Biochemist: How does a nanobody grip a site where exposed strands mix acidic side chains with greasy ones? The target is a YgiT-type zinc finger protein from a Micrarchaeota archaeon: MKMICTKCKQEAKKVVLDSYEHERGIKLKDVEAYECPKCHEFIFTEKQMEEIEKRTEAIKVHNFSFERKITVSGRSLVINIPEDITRHMKLVKGMRARLTPIDDKELLIEIK

The starting nanobody is: QVQLVESGGGSVQAGGSLRLSCAASGYTDSIARTAWFRQAPGKGDERVAVIDIPSDDTNYADSVKGRFTISQDNAKNTVYLQMNSLKPEDTALYYCASFIYTSPDRIKTNWGQGTQVTVSS

Backbone model:
Amino acid sequence: MKMICTKCKQEAKKVVLDSYEHERGIKLKDVEAYECPKCHEFIFTEKQMEEIEKRTEAIKVHNFSFERKITVSGRSLVINIPEDITRHMKLVKGMRARLTPIDDKELLIEIK
Amino acid sequence: QVQLVESGGGSVQAGGSLRLSCAASGYTDSIARTAWFRQAPGKGDERVAVIDIPSDDTNYADSVKGRFTISQDNAKNTVYLQMNSLKPEDTALYYCASFIYTSPDRIKTNWGQGTQVTVSS
């Protein structure tokens, strides 16, 4: 498939970017793209952009991760939801959640 | 390695001007191009201007053409973005990137941390 720069009307050449930030602060390595030889704009196919978005989201999930100790409140085990998660998901008192154990180490929490 | 540090961001009223600087250090002799990008809240990245370092050729996004000017001072390894006639929609994190060809089909990229520009009405 040939990629054409819409601004310059020239065939773009396939390149590999050593790093690329689709979202600020999240660097992807070895990103495939096309470069216009005239204006040097980078052009991504739909498949390339889908891969970039998937890789970016995976890093965000990994980096937006928190460790908290399981503690006790009376007879119940509790874990505090980090404030960053509370703000991000807009959690407020009174919301309901479904808790589903996935395996011995993963608990799915679905906010209703 | 190339390190990029932006400066010159801040708050300004609509119609005002700001000048951003992108200072490069390290192995700067091989930089082929330096570009300014911006990321506004809720929007993807936009390349606003690019300068070809050896030739001094420039290119601009239509949204800023006539208002922004990219330039360079090679003695200082610094690229500038002069932003005039600023509008609230120009509010964004502005960051620079440098591009080096390590082979005909491979580009080493270096990205700055960014500087905030806020334009109030």
């Amino acid at each position: 498939m040939k990629m054409i720069c819409t601004k310059c009307k020239q065939e773009a050449k396939k390149v590999v970017l050593d790093s690329y930030e689709h979202e600020r602060g999240i660097k992807l390595k070895d990103v495939e793209a096309y470069e216009c030889p005239k204006c040097h704009e980078f052009i991504f196919t739909e498949k390339q952009m889908e891969e970039i978005e998937k890789r970016t989201e995976a890093i965000k999930v990994h980096n937006f991760s928190f460790e908290r100790k399981i503690t006790v409140s009376g007879r119940s085990l509790v874990i505090n939801i980090p404030e960053d998660i509370t703000r991000h998901m807009k959690l407020v008192k009174g919301m309901r959640a479904r808790l589903t154990p996935i395996d011995d180490k993963e608990l799915l929490i679905e906010i209703k | 390695q190339v390190q990029l540090v932006e400066s010159g961001g801040g708050s300004v009223q609509a119609g005002g001007s700001l000048r951003l600087s992108c200072a490069a250090s390290g192995y700067t002799d091989s930089i082929a191009r330096t570009a300014w990008f911006r990321q506004a809240p809720g929007k993807g990245d936009e390349r606003v201007a690019v300068i070809d370092i050896p030739s001094d050729d420039t290119n601009y996004a239509d949204s800023v053409k006539g208002r922004f000017t990219i330039s360079q001072d090679n003695a200082k390894n610094t690229v500038y973005l002069q932003m005039n006639s600023l509008k609230p929609e120009d509010t964004a994190l502005y960051y620079c990137a440098s591009f080096i060809y390590t082979s005909p089909d491979r580009i080493k990229t270096n990205w700055g941390q960014g500087t905030q520009v806020t334009v109030s009405s």

Structural biologist: It has to satisfy backbone, charges and nonpolar surface together. Here its CDR3 loop pairs with a target strand, while CDR1, CDR2 and the framework add contacts. All structures and outcomes are computed, with no experimental confirmation. Numbering is sequential along each chain, not an antibody scheme, and each candidate is built on the best design so far, the reference.

Biochemist: I need a binder at least as good as the reference. Does F99L clear that bar?

Structural biologist: No, it is predicted to fall short. In CDR3, leucine still touches target Phe42, as Phe99 does, but probably fits that ring less well.

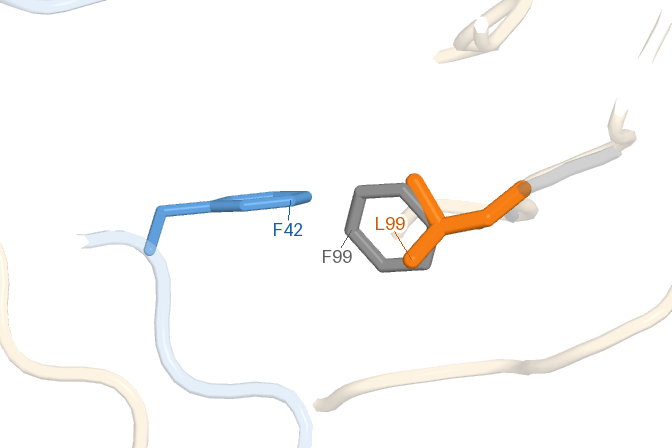
F99L beside target Phe42, with the old side chain gray, the new one orange and target residues blue. Only one of the repeated predictions is pictured each time, with dashes for its possible hydrogen bonds; the text goes by what most predictions agree on, which may be fewer bonds.

Biochemist: True or false: R33E/R106Y would boost affinity.

Structural biologist: False; predicted affinity drops sharply, and no reliable pose emerges. In the reference, CDR1 Arg33 pairs with target Glu35, and CDR3 Arg106 with target Asp18 and Asp30. The swaps remove both positive charges and put an acid near an acid, though their effects cannot be separated.

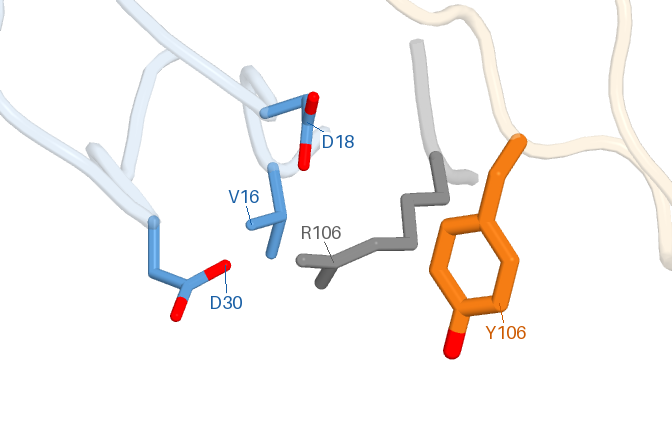
R106Y overlaid on the reference pose, with target Val16, Asp18 and Asp30.

Biochemist: How would you describe the impact of Y101G?

Structural biologist: Negative, the prediction says. CDR3 Tyr101 lies against target Glu35 and hydrogen-bonds to it. Glycine makes no lasting contact and may also loosen the loop.

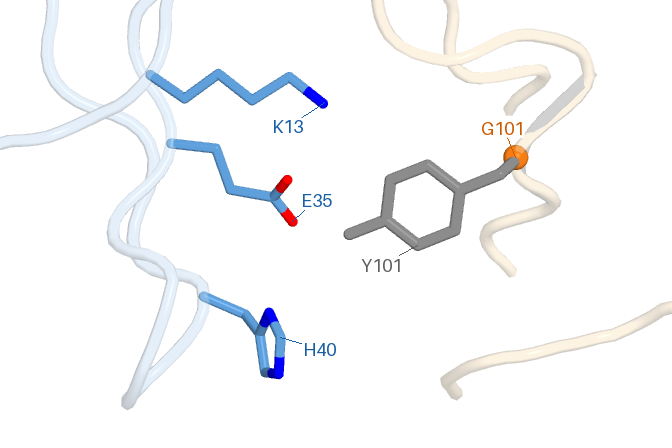
Y101G with target Lys13, Glu35 and His40.

Biochemist: Does R33K reduce the binder's hold?

Structural biologist: Yes, the modelled hold is reduced. Lysine keeps arginine's salt bridge to target Glu35 and contact with His40, so charge alone seems insufficient. Binder Tyr101 stops resting against Glu35, which may contribute.

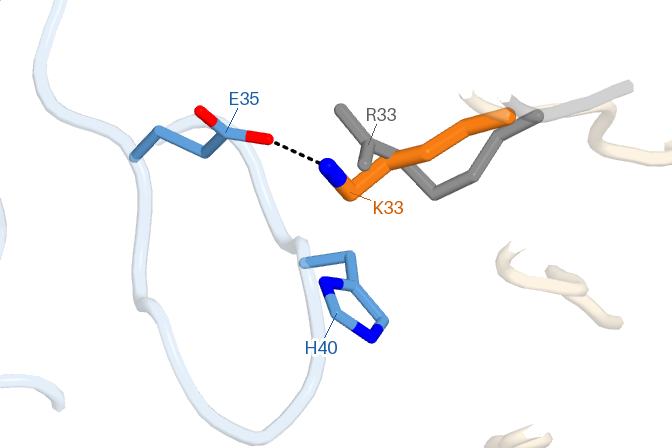
R33K with target Glu35 and His40.

Biochemist: Determine whether binding rises after Y101P/I107L.

Structural biologist: No, predicted binding falls steeply, leaving the pose uncertain. Proline removes Tyr101's hydrogen bond to target Glu35 and constrains the backbone. Leucine reshapes the CDR3 side chain nestled against target Val15, Leu17 and Phe42. Either could be responsible.

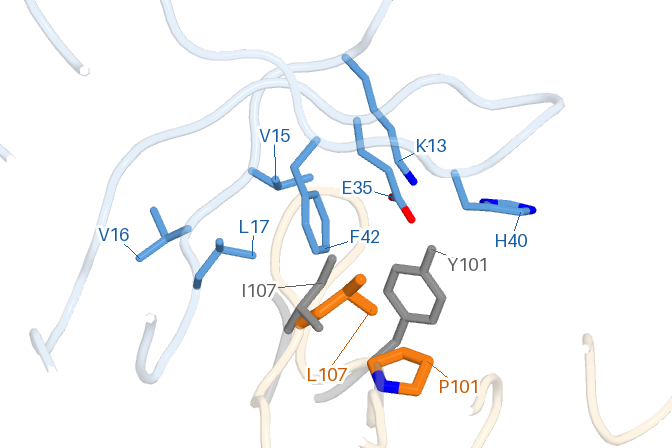
Y101P/I107L overlaid on the reference pose, with target Val15, Leu17, Glu35 and Phe42.

Biochemist: Does R33M/F99Y at least match the reference?

Structural biologist: No, it is predicted to fall far short, with no dependable placement. Methionine cannot replace Arg33's salt bridge to target Glu35, and tyrosine brings a hydroxyl to the nonpolar contact with target Phe42. Both are plausible costs.

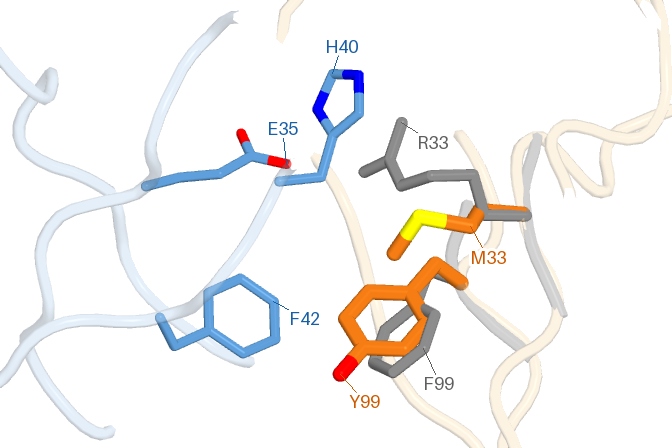
R33M/F99Y overlaid on the reference pose, with target Glu35, His40 and Phe42.

Biochemist: True or false: D105S would raise affinity.

Structural biologist: False; predicted affinity stays about level. This CDR3 residue bonds to target Val16 backbone to backbone, which serine does too. The reference keeps Asp105.

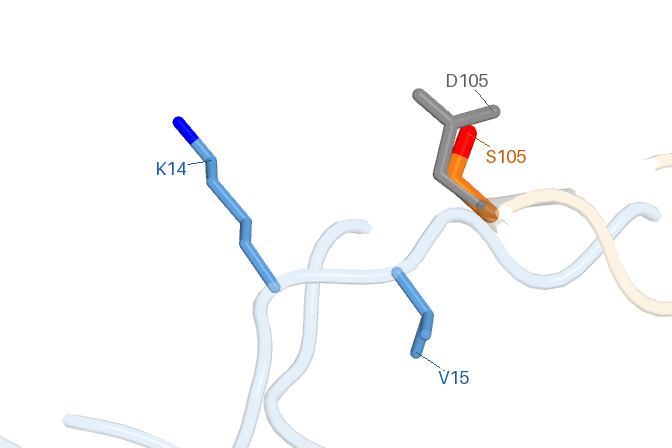
D105S with target Lys14 and Val15.

Biochemist: What is the impact of Y101A/P104T?

Structural biologist: Strongly negative in the prediction, with no trustworthy pose. Alanine lacks the ring and hydroxyl that meet target Glu35. Binder Pro104 bonds through its backbone to target Lys13, and replacing it may make CDR3 floppier.

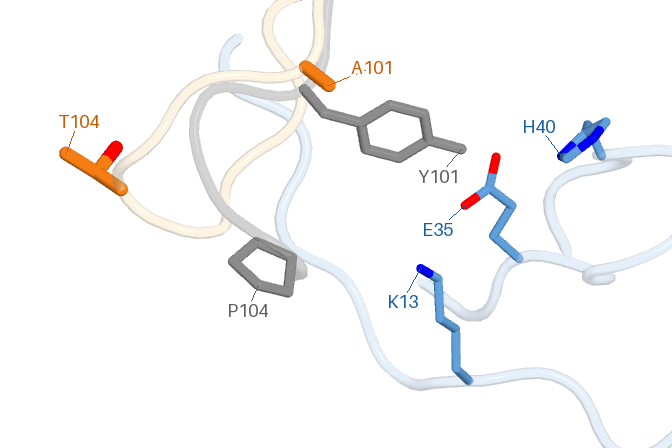
Y101A/P104T overlaid on the reference pose, with target Lys13, Glu35 and His40.

Biochemist: Does D105Y/I107M weaken the hold?

Structural biologist: Yes, the computed hold weakens. Both positions keep their backbone bonds, but Met107 misses target Val15, which isoleucine reaches, and binder Arg106 loses its salt bridge to target Asp18. Isoleucine's branched shape may fit better, although Tyr105 could share the blame.

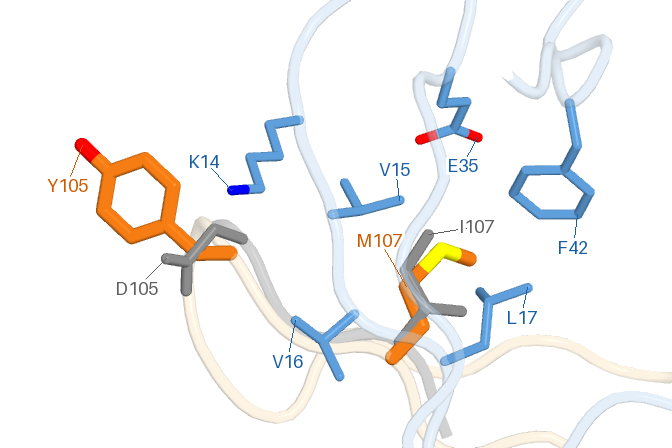
D105Y/I107M with target Val15, Val16, Leu17 and Phe42.

Biochemist: Determine whether binding rises after N59I.

Structural biologist: Yes, predicted binding rises. CDR2 Asn59 hydrogen-bonds to target Lys7, whereas isoleucine rests against target Cys39. Binder Tyr60 also loses its backbone bond to Lys7, so nonpolar packing seems worth more here than bonds that water can replace. This candidate becomes the reference.

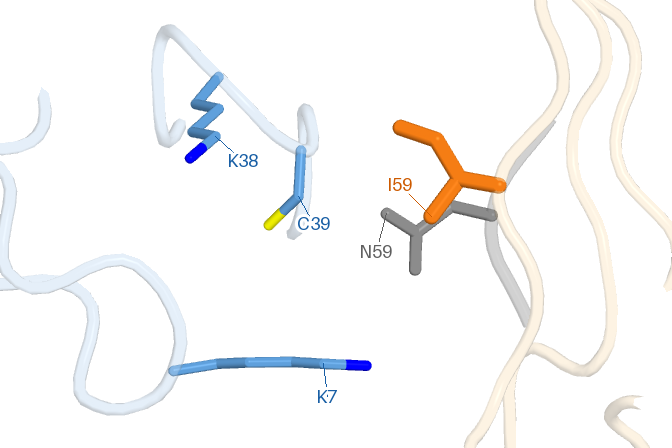
N59I with target Lys7, Lys38 and Cys39.

Biochemist: Does R106N clear the new bar?

Structural biologist: No, it is predicted to miss by a long way, and the binder cannot be placed reliably. Short, neutral asparagine cannot reproduce Arg106's salt bridges to target Asp18 and Asp30, and offers less surface to Val16. Charge and reach probably both matter.

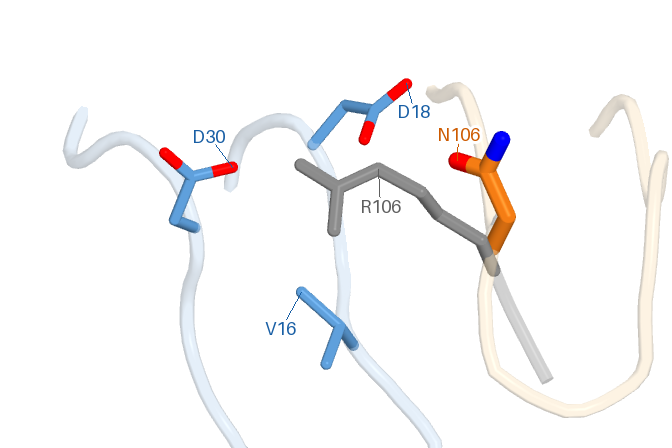
R106N overlaid on the reference pose, with target Val16, Asp18 and Asp30.

Biochemist: True or false: R33I/D105A would boost affinity.

Structural biologist: False; expected affinity plunges, and the pose is unresolved. Isoleucine offers target Glu35 no polar partner, while alanine could still bond to target Val16 through its backbone. That casts suspicion on losing Arg33, without isolating it.

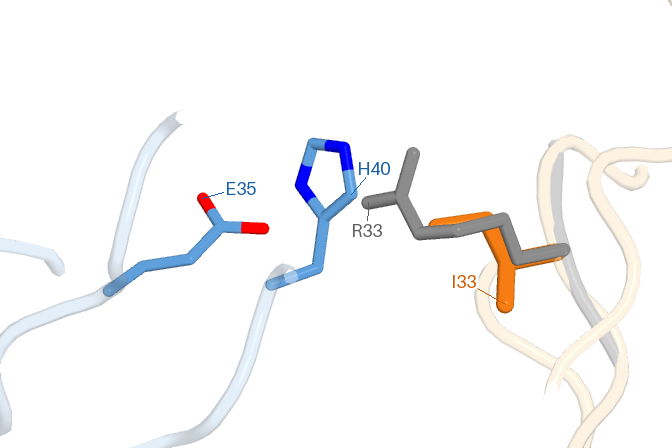
R33I overlaid on the reference pose, with target Glu35 and His40.

Biochemist: How would you describe the impact of R33Y/T109I?

Structural biologist: Positive, as modelled. Tyr33 replaces the salt bridge to target Glu35 with a hydrogen bond and still touches His40, so positive charge appears dispensable there. In CDR3, Thr109 hydrogen-bonds to target Ser19, while isoleucine gives up the hydroxyl and settles against Leu17 and Tyr20. Either swap may drive the gain, and both enter the reference.

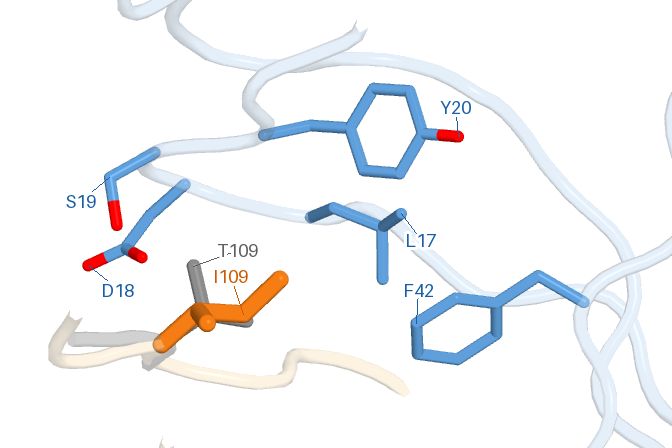
T109I with target Leu17, Ser19 and Tyr20.

Biochemist: Does I59F/K108F reduce the hold?

Structural biologist: No, the predicted hold becomes firmer. Phe59 extends the contact with target Cys39 to Lys38. In CDR3, Phe108 trades lysine's salt bridge to target Asp18 for packing against Asp18 and Ser19, and binder Arg106 regains a bridge to Asp18 lost in the previous step. Broader coverage may explain the joint gain, and both swaps carry forward.

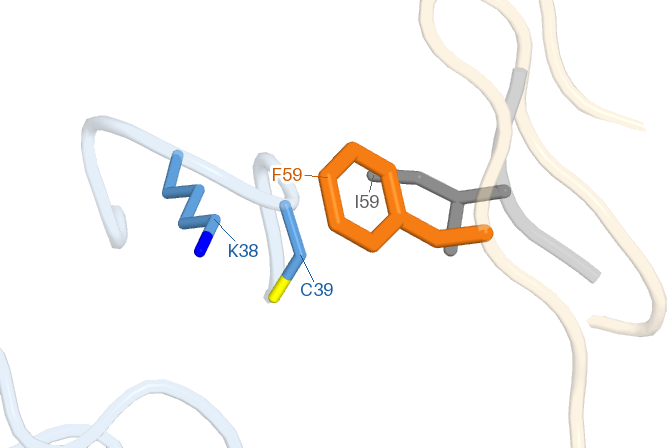
I59F with target Lys38 and Cys39.

Biochemist: Does binding rise after F59W/I107Y?

Structural biologist: No, computed binding falls sharply. Trp59 keeps target Cys39 but loses Lys38. Tyr107 gains a hydrogen bond to target Glu35 but leaves Val15 and Phe42. Framework Arg47 also lets go of target Cys39 and Glu41, suggesting that the added bulk disturbs the wider fit.

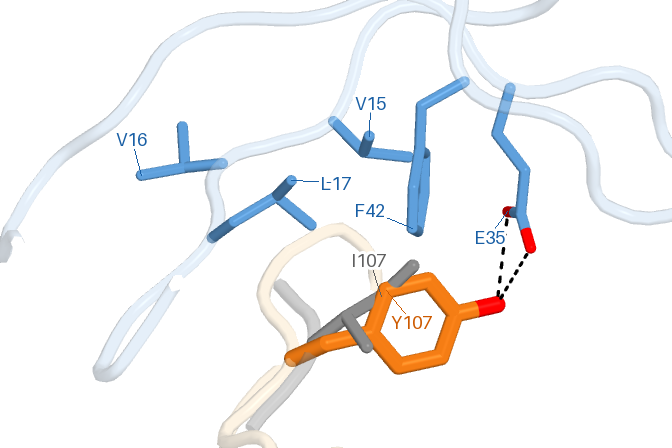
I107Y with target Val15, Leu17, Glu35 and Phe42.

Biochemist: Is Y101R/I109V at least as good as the reference?

Structural biologist: No, it is predicted to be far worse. Arg101 makes a salt bridge to target Glu35 but lacks tyrosine's packing, and the smaller Val109 touches target Ser19 instead of Tyr20. The new charge pair apparently cannot offset those losses.

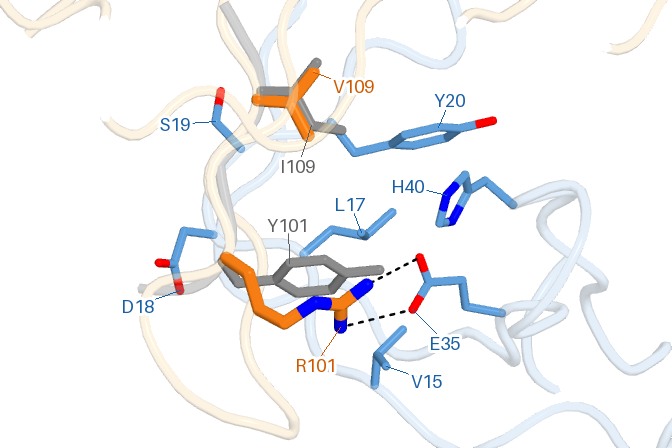
Y101R/I109V with target Ser19, Tyr20 and Glu35.

Biochemist: True or false: Y33L/F99E would increase affinity.

Structural biologist: False; predicted affinity goes far down, with no convincing pose. Leucine cannot make Tyr33's hydrogen bond to target Glu35, and glutamate puts a charge where Phe99 meets target Phe42. Either could undermine the interface.

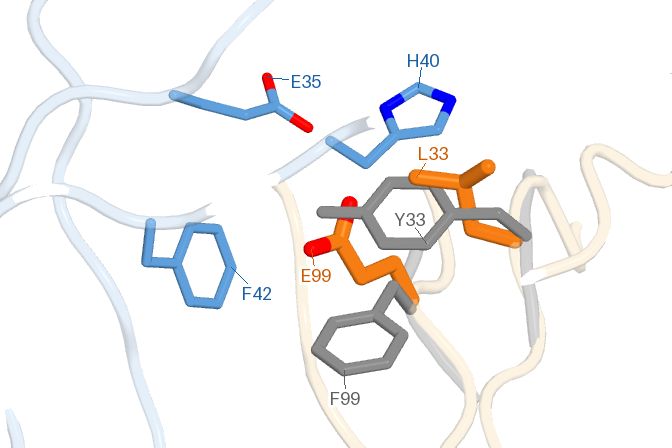
Y33L/F99E overlaid on the reference pose, with target Glu35, His40 and Phe42.

Biochemist: What effect does Y101N/I107G have?

Structural biologist: A large negative one is predicted. Asn101 fails to keep tyrosine's contact with target Glu35. Gly107 retains the backbone bonds to target Val16 and Asp18 but loses the packing against Val15, Leu17 and Phe42. Strand pairing alone seems insufficient.

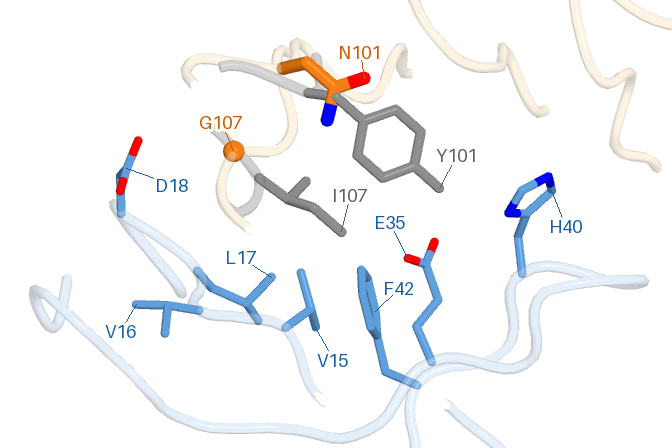
Y101N/I107G with target Val15, Leu17, Glu35 and Phe42.

Biochemist: Does F99W loosen the hold?

Structural biologist: Yes, the modelled hold is greatly reduced. Tryptophan still meets target Phe42, but hydrogen bonds from binder Tyr33 to target Glu35 and binder Asp52 to target His40 disappear, with Tyr33 bonding to His40 instead. The larger ring probably displaces its neighbours.

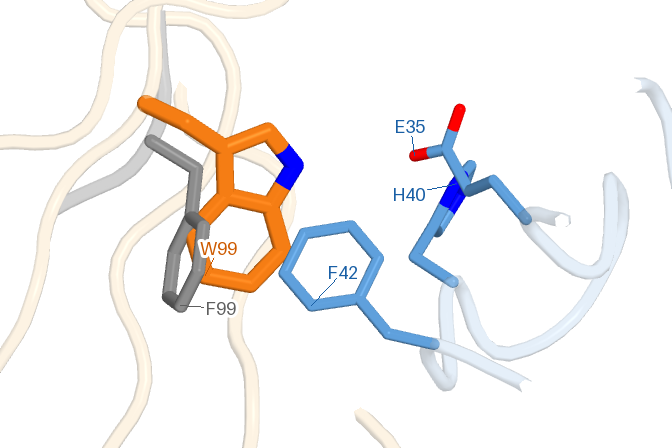
F99W with target Glu35, His40 and Phe42.

Biochemist: Which design comes out best?

Structural biologist: The one carrying R33Y/N59F/K108F/T109I, which has a confidently modelled interface and is predicted to bind far better than the start: QVQLVESGGGSVQAGGSLRLSCAASGYTDSIAYTAWFRQAPGKGDERVAVIDIPSDDTFYADSVKGRFTISQDNAKNTVYLQMNSLKPEDTALYYCASFIYTSPDRIFINWGQGTQVTVSS

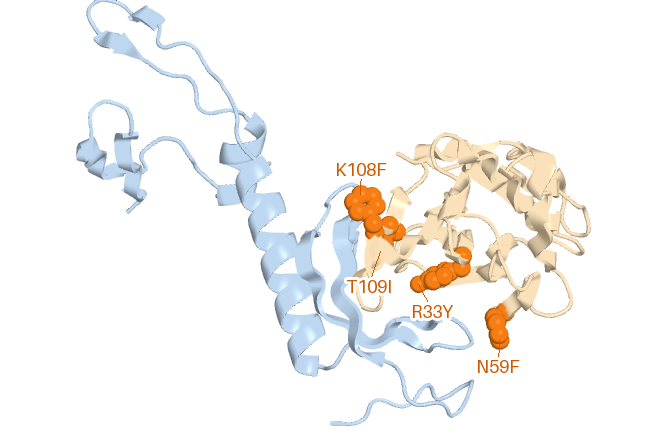
The final complex, with the target pale blue, the binder pale orange and side chains differing from the start as orange spheres.

Biochemist: What does this target want from a binder?

Structural biologist: The predictions favor a CDR3 that pairs with the backbone of target Val16 and Asp18, backed by closely fitted side chains. Binder Ile107 covers target Val15, Leu17 and Phe42, and binder Phe99 suits Phe42 better than leucine or tryptophan does. For the target's acids, they favor Arg106 at Asp18 and Asp30, and Tyr101 at Glu35, joined by a long hydrogen-bond donor at binder position 33, such as tyrosine or arginine.

They also favor a nonpolar residue at binder position 59, against target Cys39. Binder Phe108 and Ile109 add packing along the strand, though they, like Tyr33 and Phe59, are supported only by paired swaps. Binder position 105 works through its backbone and tolerates serine. On these predictions, avoid neutralizing Arg106, stripping Tyr101's ring, resizing Phe99 or Ile107, or leaving position 33 unable to donate a hydrogen bond.